Student: How does a binder hold a helical surface where greasy side chains lie among positive charges and exposed backbone carbonyls?

Tutor: It has to cover the grease while giving buried polar groups partners. Here that surface belongs to Cmr5, a type III-B CRISPR protein from Pyramidobacter.

Student: The target sequence is: MLTNGQKMARAAFTAVKKVCAGGKYEDYKRFALSFPCLIHSCGLVQAATFADAKGQTKYLEGLQEVLQNVETGCSDDLVASAREADLKEYMRLSRRALEAAAWIKRCCESLDGAENGGPR

The starting binder, a 90-residue minibinder, is: NKIMKFRRLLKRRFLREGDDTGPLDPKTVARILKEAQAEFIAENGGEEDEEVRKILRDMAEEFSQNPDAIPDLLEMYRFQISRQGEAESQ

Co-folded model of the target and the binder:
Amino acid sequence: MLTNGQKMARAAFTAVKKVCAGGKYEDYKRFALSFPCLIHSCGLVQAATFADAKGQTKYLEGLQEVLQNVETGCSDDLVASAREADLKEYMRLSRRALEAAAWIKRCCESLDGAENGGPR
Amino acid sequence: NKIMKFRRLLKRRFLREGDDTGPLDPKTVARILKEAQAEFIAENGGEEDEEVRKILRDMAEEFSQNPDAIPDLLEMYRFQISRQGEAESQ
């Protein structure tokens, strides 16, 4: 029996490893390290819309996959899900998205420690 | 709501400092967060708000651990202004 945090951590590692194998990891990592702060400062809809406008497709896909492991009702389009949610659903989705973003960030930091000799 | 009000205060302060002083170092960011908190409390009848305080603590920790998030935040704020201008155009 896995907790929501354990489900998110496993999904986050899977998502990050896919990007590492794909070869554009540095740009992904830089954005992933910033994204929790963007959610804190501006909320989920604004942060996700910004990610989409910046072409951070791999990041959004990974975030959505992590959320789908623990969040009923999250579609393949996080921005649309956040815009269409009523207030209670939006607050829950935002809390889960922040947790998912934090796990993705931790996974990036963990891989840096293993491959590059430590965090930046 | 109070969170939206606080975020607007933050955005205004970050944009003002980002325009006038060049790159925002960690000490300037910490000052902005502290001043935004003080302004929010003054406008909120002298009372703190638990959710606002949590946001401030989390942001302060994130900026301390990852100063490279500061340019991304400013870019996002400027992006928001550009979209608002397009939406509000005649």
């Amino acid at each position: 029996m896995l907790t929501n945090g354990q489900k998110m951590a496993r999904a986050a590692f899977t998502a990050v490893k896919k990007v590492c194998a794909g070869g554009k990891y540095e740009d992904y990592k830089r954005f992933a390290l910033s994204f929790p702060c963007l959610i804190h400062s501006c909320g989920l809809v604004q942060a996700a819309t910004f990610a989409d406008a910046k072409g951070q497709t791999k990041y959004l896909e990974g975030l959505q996959e992590v959320l789908q492991n623990v969040e009923t009702g999250c579609s393949d389009d996080l921005v649309a899900s956040a815009r269409e949610a009523d207030l209670k659903e939006y607050m829950r989705l935002s809390r889960r998205a922040l947790e998912a973003a934090a796990w993705i960030k931790r996974c990036c930091e963990s891989l840096d420690g293993a491959e590059n000799g430590g965090p930046r | 709501n109070k969170i939206m009000k606080f975020r607007r205060l933050l955005k205004r302060r970050f944009l003002r400092e980002g325009d006038d002083t060049g790159p925002l170092d960690p000490k300037t960011v910490a000052r902005i967060l502290k001043e935004a908190q003080a302004e929010f409390i003054a406008e909120n009848g002298g009372e703190e708000d638990e959710e606002v305080r949590k946001i401030l603590r989390d942001m302060a920790e994130e900026f301390s651990q990852n100063p490279d998030a500061i340019p991304d935040l400013l870019e996002m704020y400027r992006f928001q202004i550009s979209r608002q201008g397009e939406a509000e155009s005649q």

Tutor: All the structures and binding changes we discuss are computed, with nothing measured. Mutations are always in the binder, and each variant builds on the current lead.

Student: Take R to I at position 7 and L to I at 73. R7 hydrogen-bonds to the backbone of target I39 and H40, and L73 touches target L38. Would the binder lose grip?

Tutor: Yes, its predicted grip loosens sharply, and no reliable pose emerges. Isoleucine's side chain cannot donate those hydrogen bonds, though either mutation could be responsible.

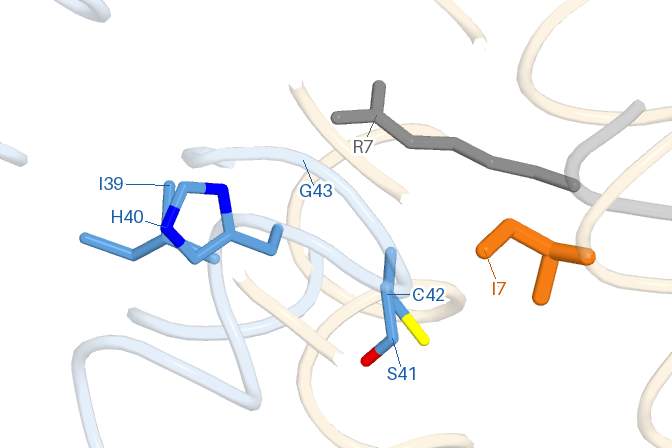
R to I at position 7, overlaid on the earlier pose near target I39, H40 and S41, with the old side chain gray, the new orange and target residues blue. In every panel, a dashed line is a polar contact in that particular model; a bond that most other predictions lack is treated as absent in the text.

Student: Next is F to Y at 63, which contacts target C37, with E to L at 75, which meets target F50 and K54. Where does this variant land?

Tutor: Below the current lead in predicted binding. Y63 adds a hydrogen bond to target S41, but L75 keeps only F50. Losing the salt bridge to K54 may outweigh the gain.

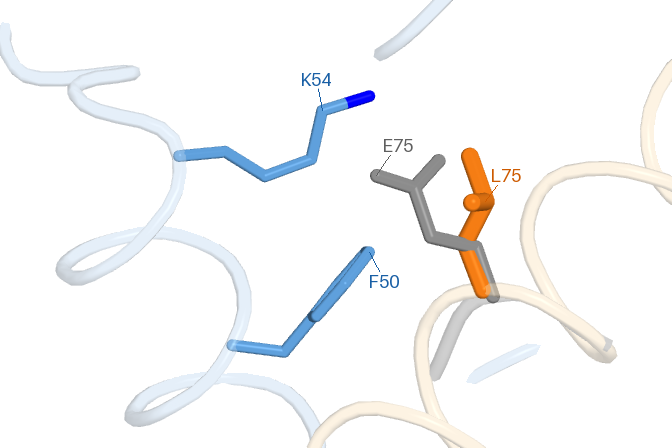
E to L at position 75, beside target F50 and K54.

Student: Is Q to E at 65 with M to F at 76 likely to hurt? Q65 grazes target K105, while M76 lies against target L38, C42, A47 and F50.

Tutor: No, it should help greatly, and this becomes the current lead. E65 forms a salt bridge with K105, and F76 keeps methionine's partners while adding target Q46. Charge pairing and a broad ring in a greasy hollow could both contribute.

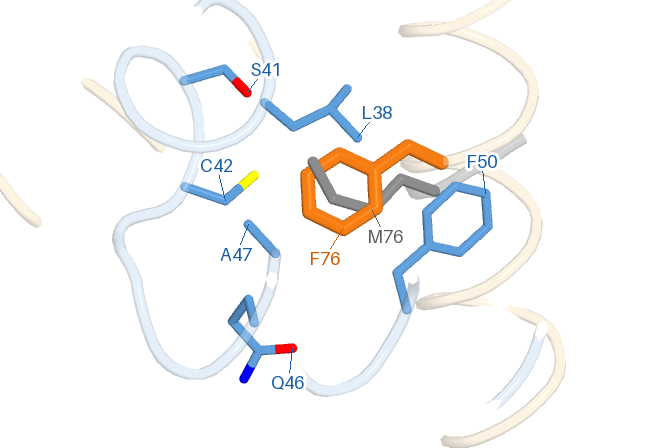
M to F at position 76, among target L38, C42, Q46, A47 and F50.

Student: Does R to Y at 7 with E to R at 62 weaken or strengthen binding? R7 now also bonds to the backbone of target S41, and E62 pairs with target K105.

Tutor: It weakens predicted binding severely, leaving no credible pose. R62 would probably repel K105, and tyrosine is unlikely to reproduce arginine's several hydrogen bonds.

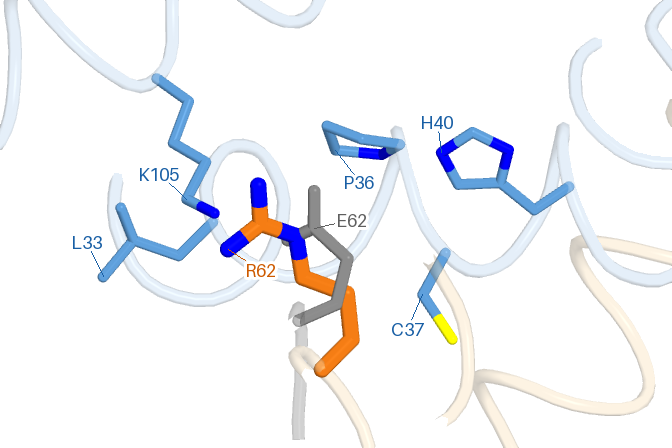
E to R at position 62, overlaid on the earlier pose near target C37 and K105.

Student: Suppose R to Y at 7 comes with D to A at 72, where aspartate pairs with target R30 and hydrogen-bonds to target S34. Would the grip slip?

Tutor: Yes, drastically in the prediction, with no dependable pose. Both mutations remove polar links, so their effects cannot be separated.

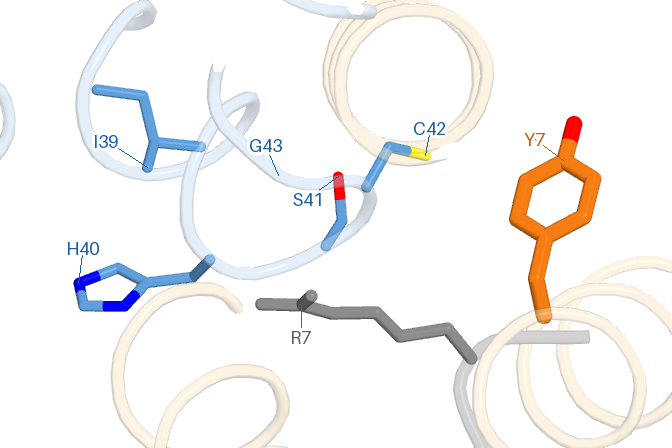
R to Y at position 7, overlaid on the earlier pose near target I39, H40 and S41.

Student: Where does E to L at 75 with F to T at 76 land? Both original residues touch target F50, and E75 pairs with target K54.

Tutor: Far below the current lead, with no convincing predicted pose. L75 allowed a pose earlier, so small, polar threonine may compound the missing salt bridge.

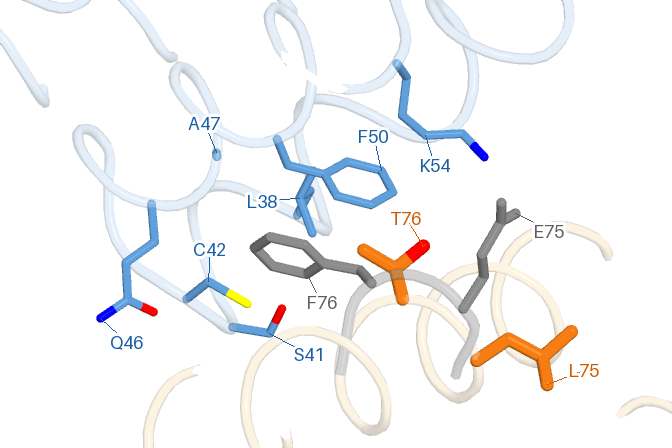
F to T at position 76 and E to L at 75, near target L38, F50 and K54.

Student: Is N to Q at 66 with D to N at 72 likely to hurt? N66 hydrogen-bonds to target S34 and the L33 backbone, and D72 holds target R30 and S34.

Tutor: Yes, it likely hurts badly. The binder shifts, and Q66 meets target K105 and E109 instead. N72 still hydrogen-bonds but cannot pair charges, and binder E65 and D68 lose their salt bridges too, plausibly explaining the drop.

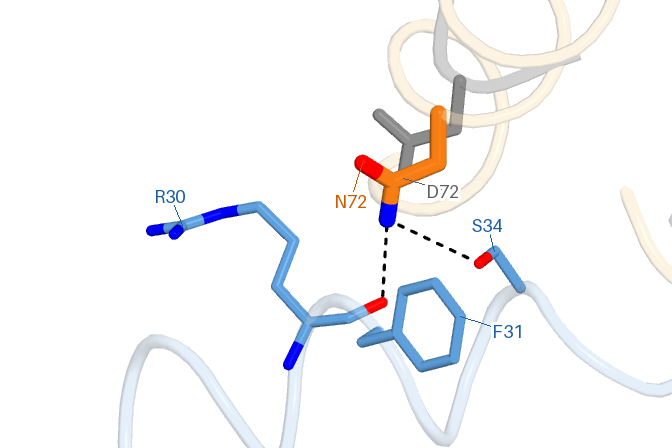
D to N at position 72, beside target R30 and S34.

Student: Does D to G at 68 with F to A at 76 weaken or strengthen binding? D68 pairs with target R30, and F76 fills the hollow by target L38.

Tutor: It weakens it, by prediction. G68 only brushes target S34, and A76 reaches just target F50. Lost charge pairing and lost packing probably both matter.

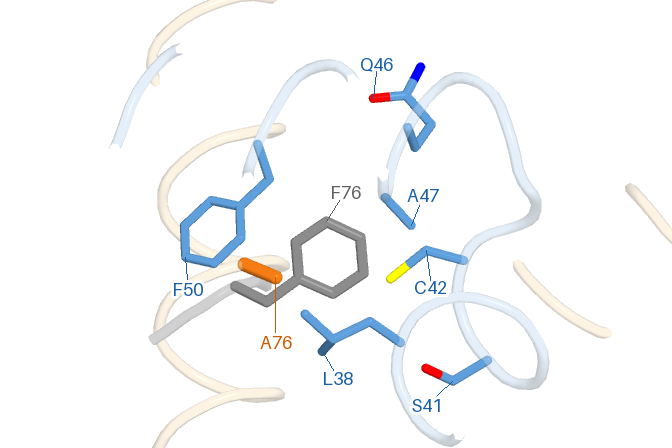
F to A at position 76, among target L38, C42, A47 and F50.

Student: Consider I to A at 55, which skims target H40, with D to E at 72, the partner of target R30. Would the hold loosen?

Tutor: Yes, the predicted hold is much looser. A55 loses contact, and the longer E72 pairs with target K54 instead of R30. That suggests reach matters alongside charge.

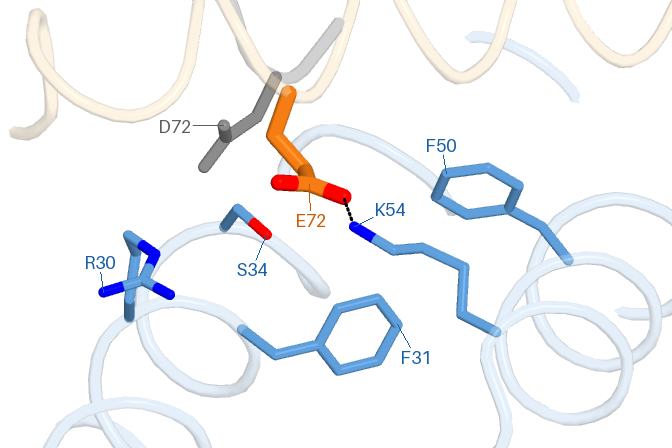
D to E at position 72, with target R30, S34, F50 and K54.

Student: Where does E to W at 62 with E to H at 75 land? These glutamates pair with target K105 and K54, respectively.

Tutor: Far below the current lead, without a trustworthy computed pose. Presumably neither ring can replace a carboxylate beside lysine.

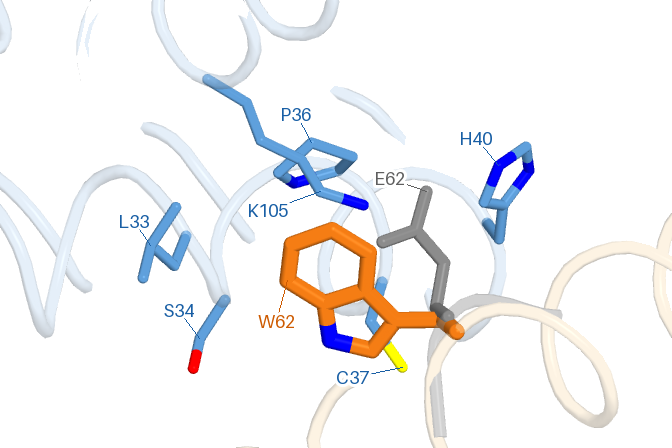
E to W at position 62, overlaid on the earlier pose near target C37 and K105.

Student: Is E to M at 62 with F to I at 79 likely to hurt? E62 meets target C37 and K105, and F79 rests on target F50 and A53.

Tutor: Yes, the predicted harm is large, and the pose is uncertain. Methionine lacks the charge and isoleucine the flat ring, and either loss might matter.

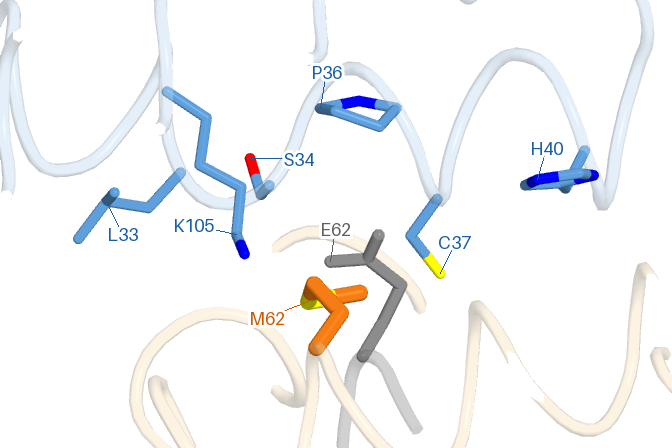
E to M at position 62, near target C37, H40 and K105.

Student: Does R to Q at 7 with F to A at 76 weaken or strengthen binding? These residues hold the target's backbone around H40 and its hollow by F50.

Tutor: It weakens modelled binding. Q7 keeps a backbone bond only to H40, and A76 touches only F50. Glutamine may partly substitute for arginine, since a pose survives.

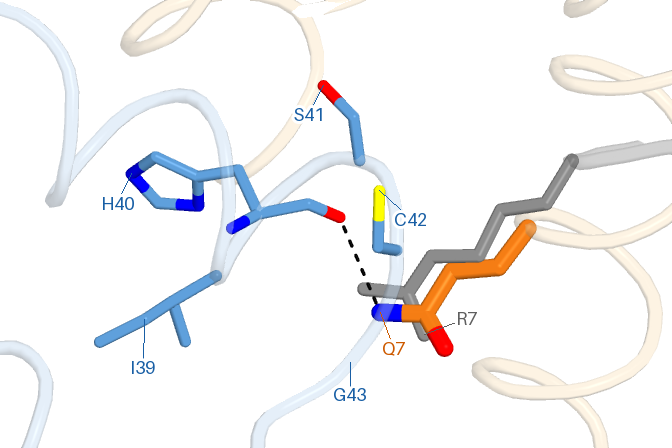
R to Q at position 7, beside target I39, H40 and S41.

Student: Would D to E at 68 with E to S at 75 cost grip? They currently pair with target R30 and K54, respectively.

Tutor: Yes, a great deal is predicted, and no pose is well supported. Serine cannot make the salt bridge, and glutamate may fit R30 less well.

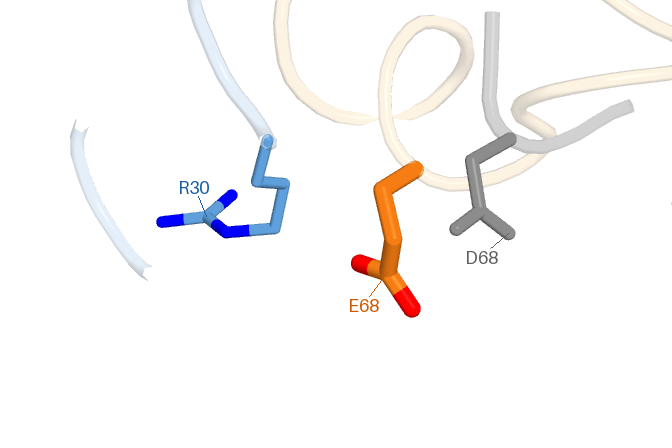
D to E at position 68, beside target R30.

Student: Where does L to V at 73 with Q to V at 80 land? L73 now only grazes target C37, L38 and S41, and Q80 skims target C42 and Q46.

Tutor: Above the current lead in predicted binding, so it takes over. V73 settles against C37, and V80 against C42 and Q46. Compact nonpolar side chains seem to fit more snugly, though neither earns the credit alone.

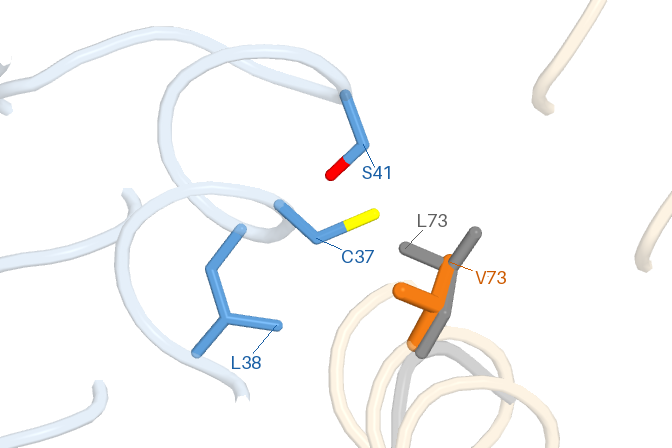
L to V at position 73, beside target C37, L38 and S41.

Student: Is E to A at 51 with F to L at 76 likely to hurt? E51 has no lasting target contact, while F76 occupies the hollow by target F50.

Tutor: Yes, it likely hurts severely, leaving no reliable pose. Losing the ring may contribute, but even alanine at 76 allowed a pose, so the contacts don't fully explain this.

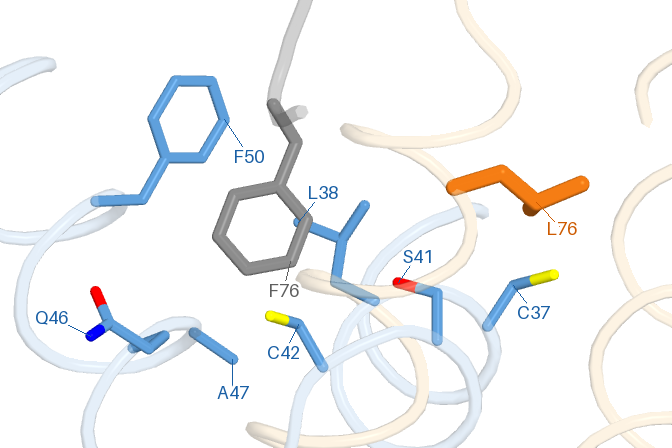
F to L at position 76, overlaid on the earlier pose among target L38, C42 and F50.

Student: Does D to N at 72 with R to E at 83 weaken or strengthen binding? D72 pairs with target R30, and binder R83 sits near the target's own R83.

Tutor: It greatly weakens predicted binding. The pose moves, N72 keeps only target S34, and E83 finds no steady partner. Removing the like-charge pairing apparently cannot offset the lost salt bridge.

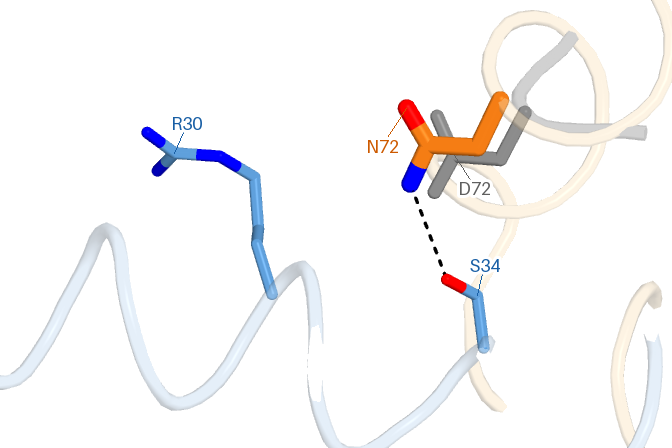
D to N at position 72, near target R30 and S34.

Student: Take A to D at 69, which brushes target S34, with Y to F at 77, which contacts target S41. Would the grip loosen?

Tutor: Yes, sharply in the prediction, with no credible pose. Burying aspartate could be costly, but these modest contacts leave the cause unclear.

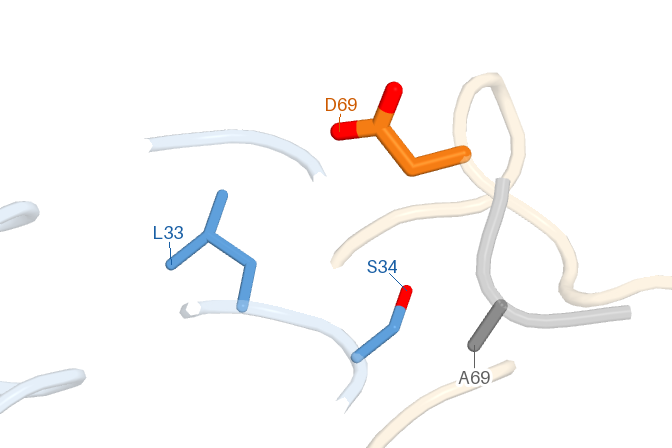
A to D at position 69, overlaid on the earlier pose near target L33 and S34.

Student: Where does V to L at 73 with F to L at 79 land? V73 touches target C37, and F79 covers target T49, F50 and A53.

Tutor: Far below the current lead, with no dependable predicted pose. Earlier leads tolerated L73, which casts suspicion on losing the ring at 79.

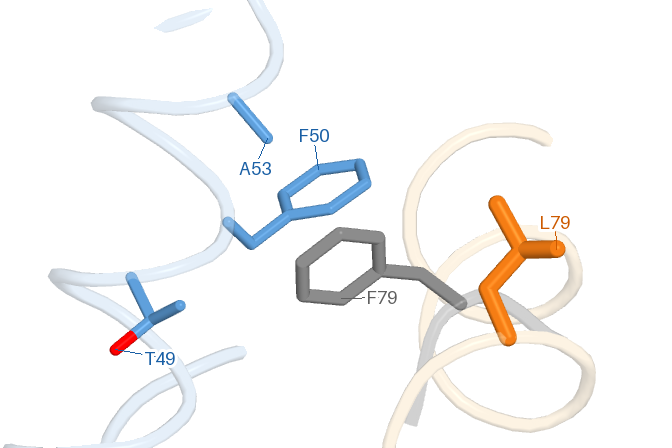
F to L at position 79, beside target T49, F50 and A53.

Student: Is E to P at 75 with F to L at 79 likely to hurt? Both original residues contact target F50, and E75 pairs with target K54.

Tutor: Yes, it likely hurts greatly, and no pose is convincing. Proline removes the charge and probably distorts the helix, while the ring at 79 is again missing.

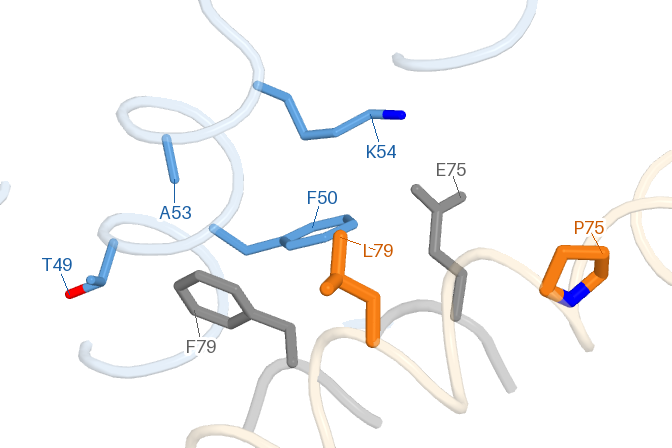
F to L at position 79 and E to P at 75, overlaid on the earlier pose near target F50, A53 and K54.

Student: Which design is best overall?

Tutor: The one carrying E65, V73, F76 and V80, predicted to bind far better than the start, with a confidently modelled interface: NKIMKFRRLLKRRFLREGDDTGPLDPKTVARILKEAQAEFIAENGGEEDEEVRKILRDMAEEFSENPDAIPDVLEFYRFVISRQGEAESQ

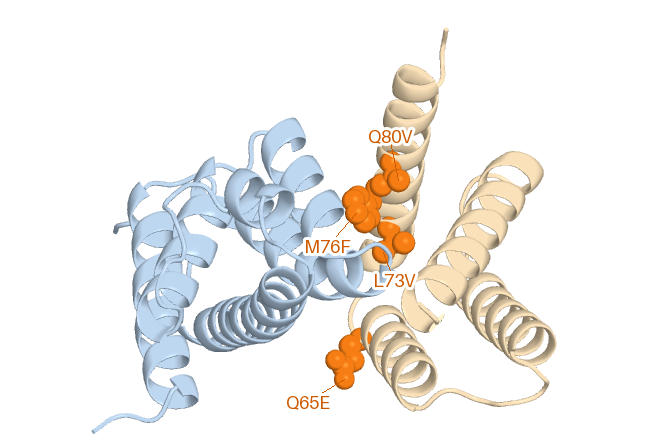
The final complex, with the target pale blue, the binder pale orange and the changed side chains as orange spheres.

Student: What does this target want from a binder?

Tutor: The predictions favor a nonpolar center: phenylalanines at binder positions 76 and 79 around target F50, and valines at 73 and 80 against target C37 and C42. Around it they favor binder R7 bonding to the backbone of target I39 and H40, aspartates at 68 and 72 facing target R30, and glutamates at 62 and 75 facing target K105 and K54. E65's role is less certain, since its salt bridge does not feature in the final interface.

Because mutations came in pairs, each preference is an inference. Still, the predictions argue against replacing R7, shrinking those rings, neutralizing or reversing the acids, lengthening the aspartates, or putting proline in the contact helix.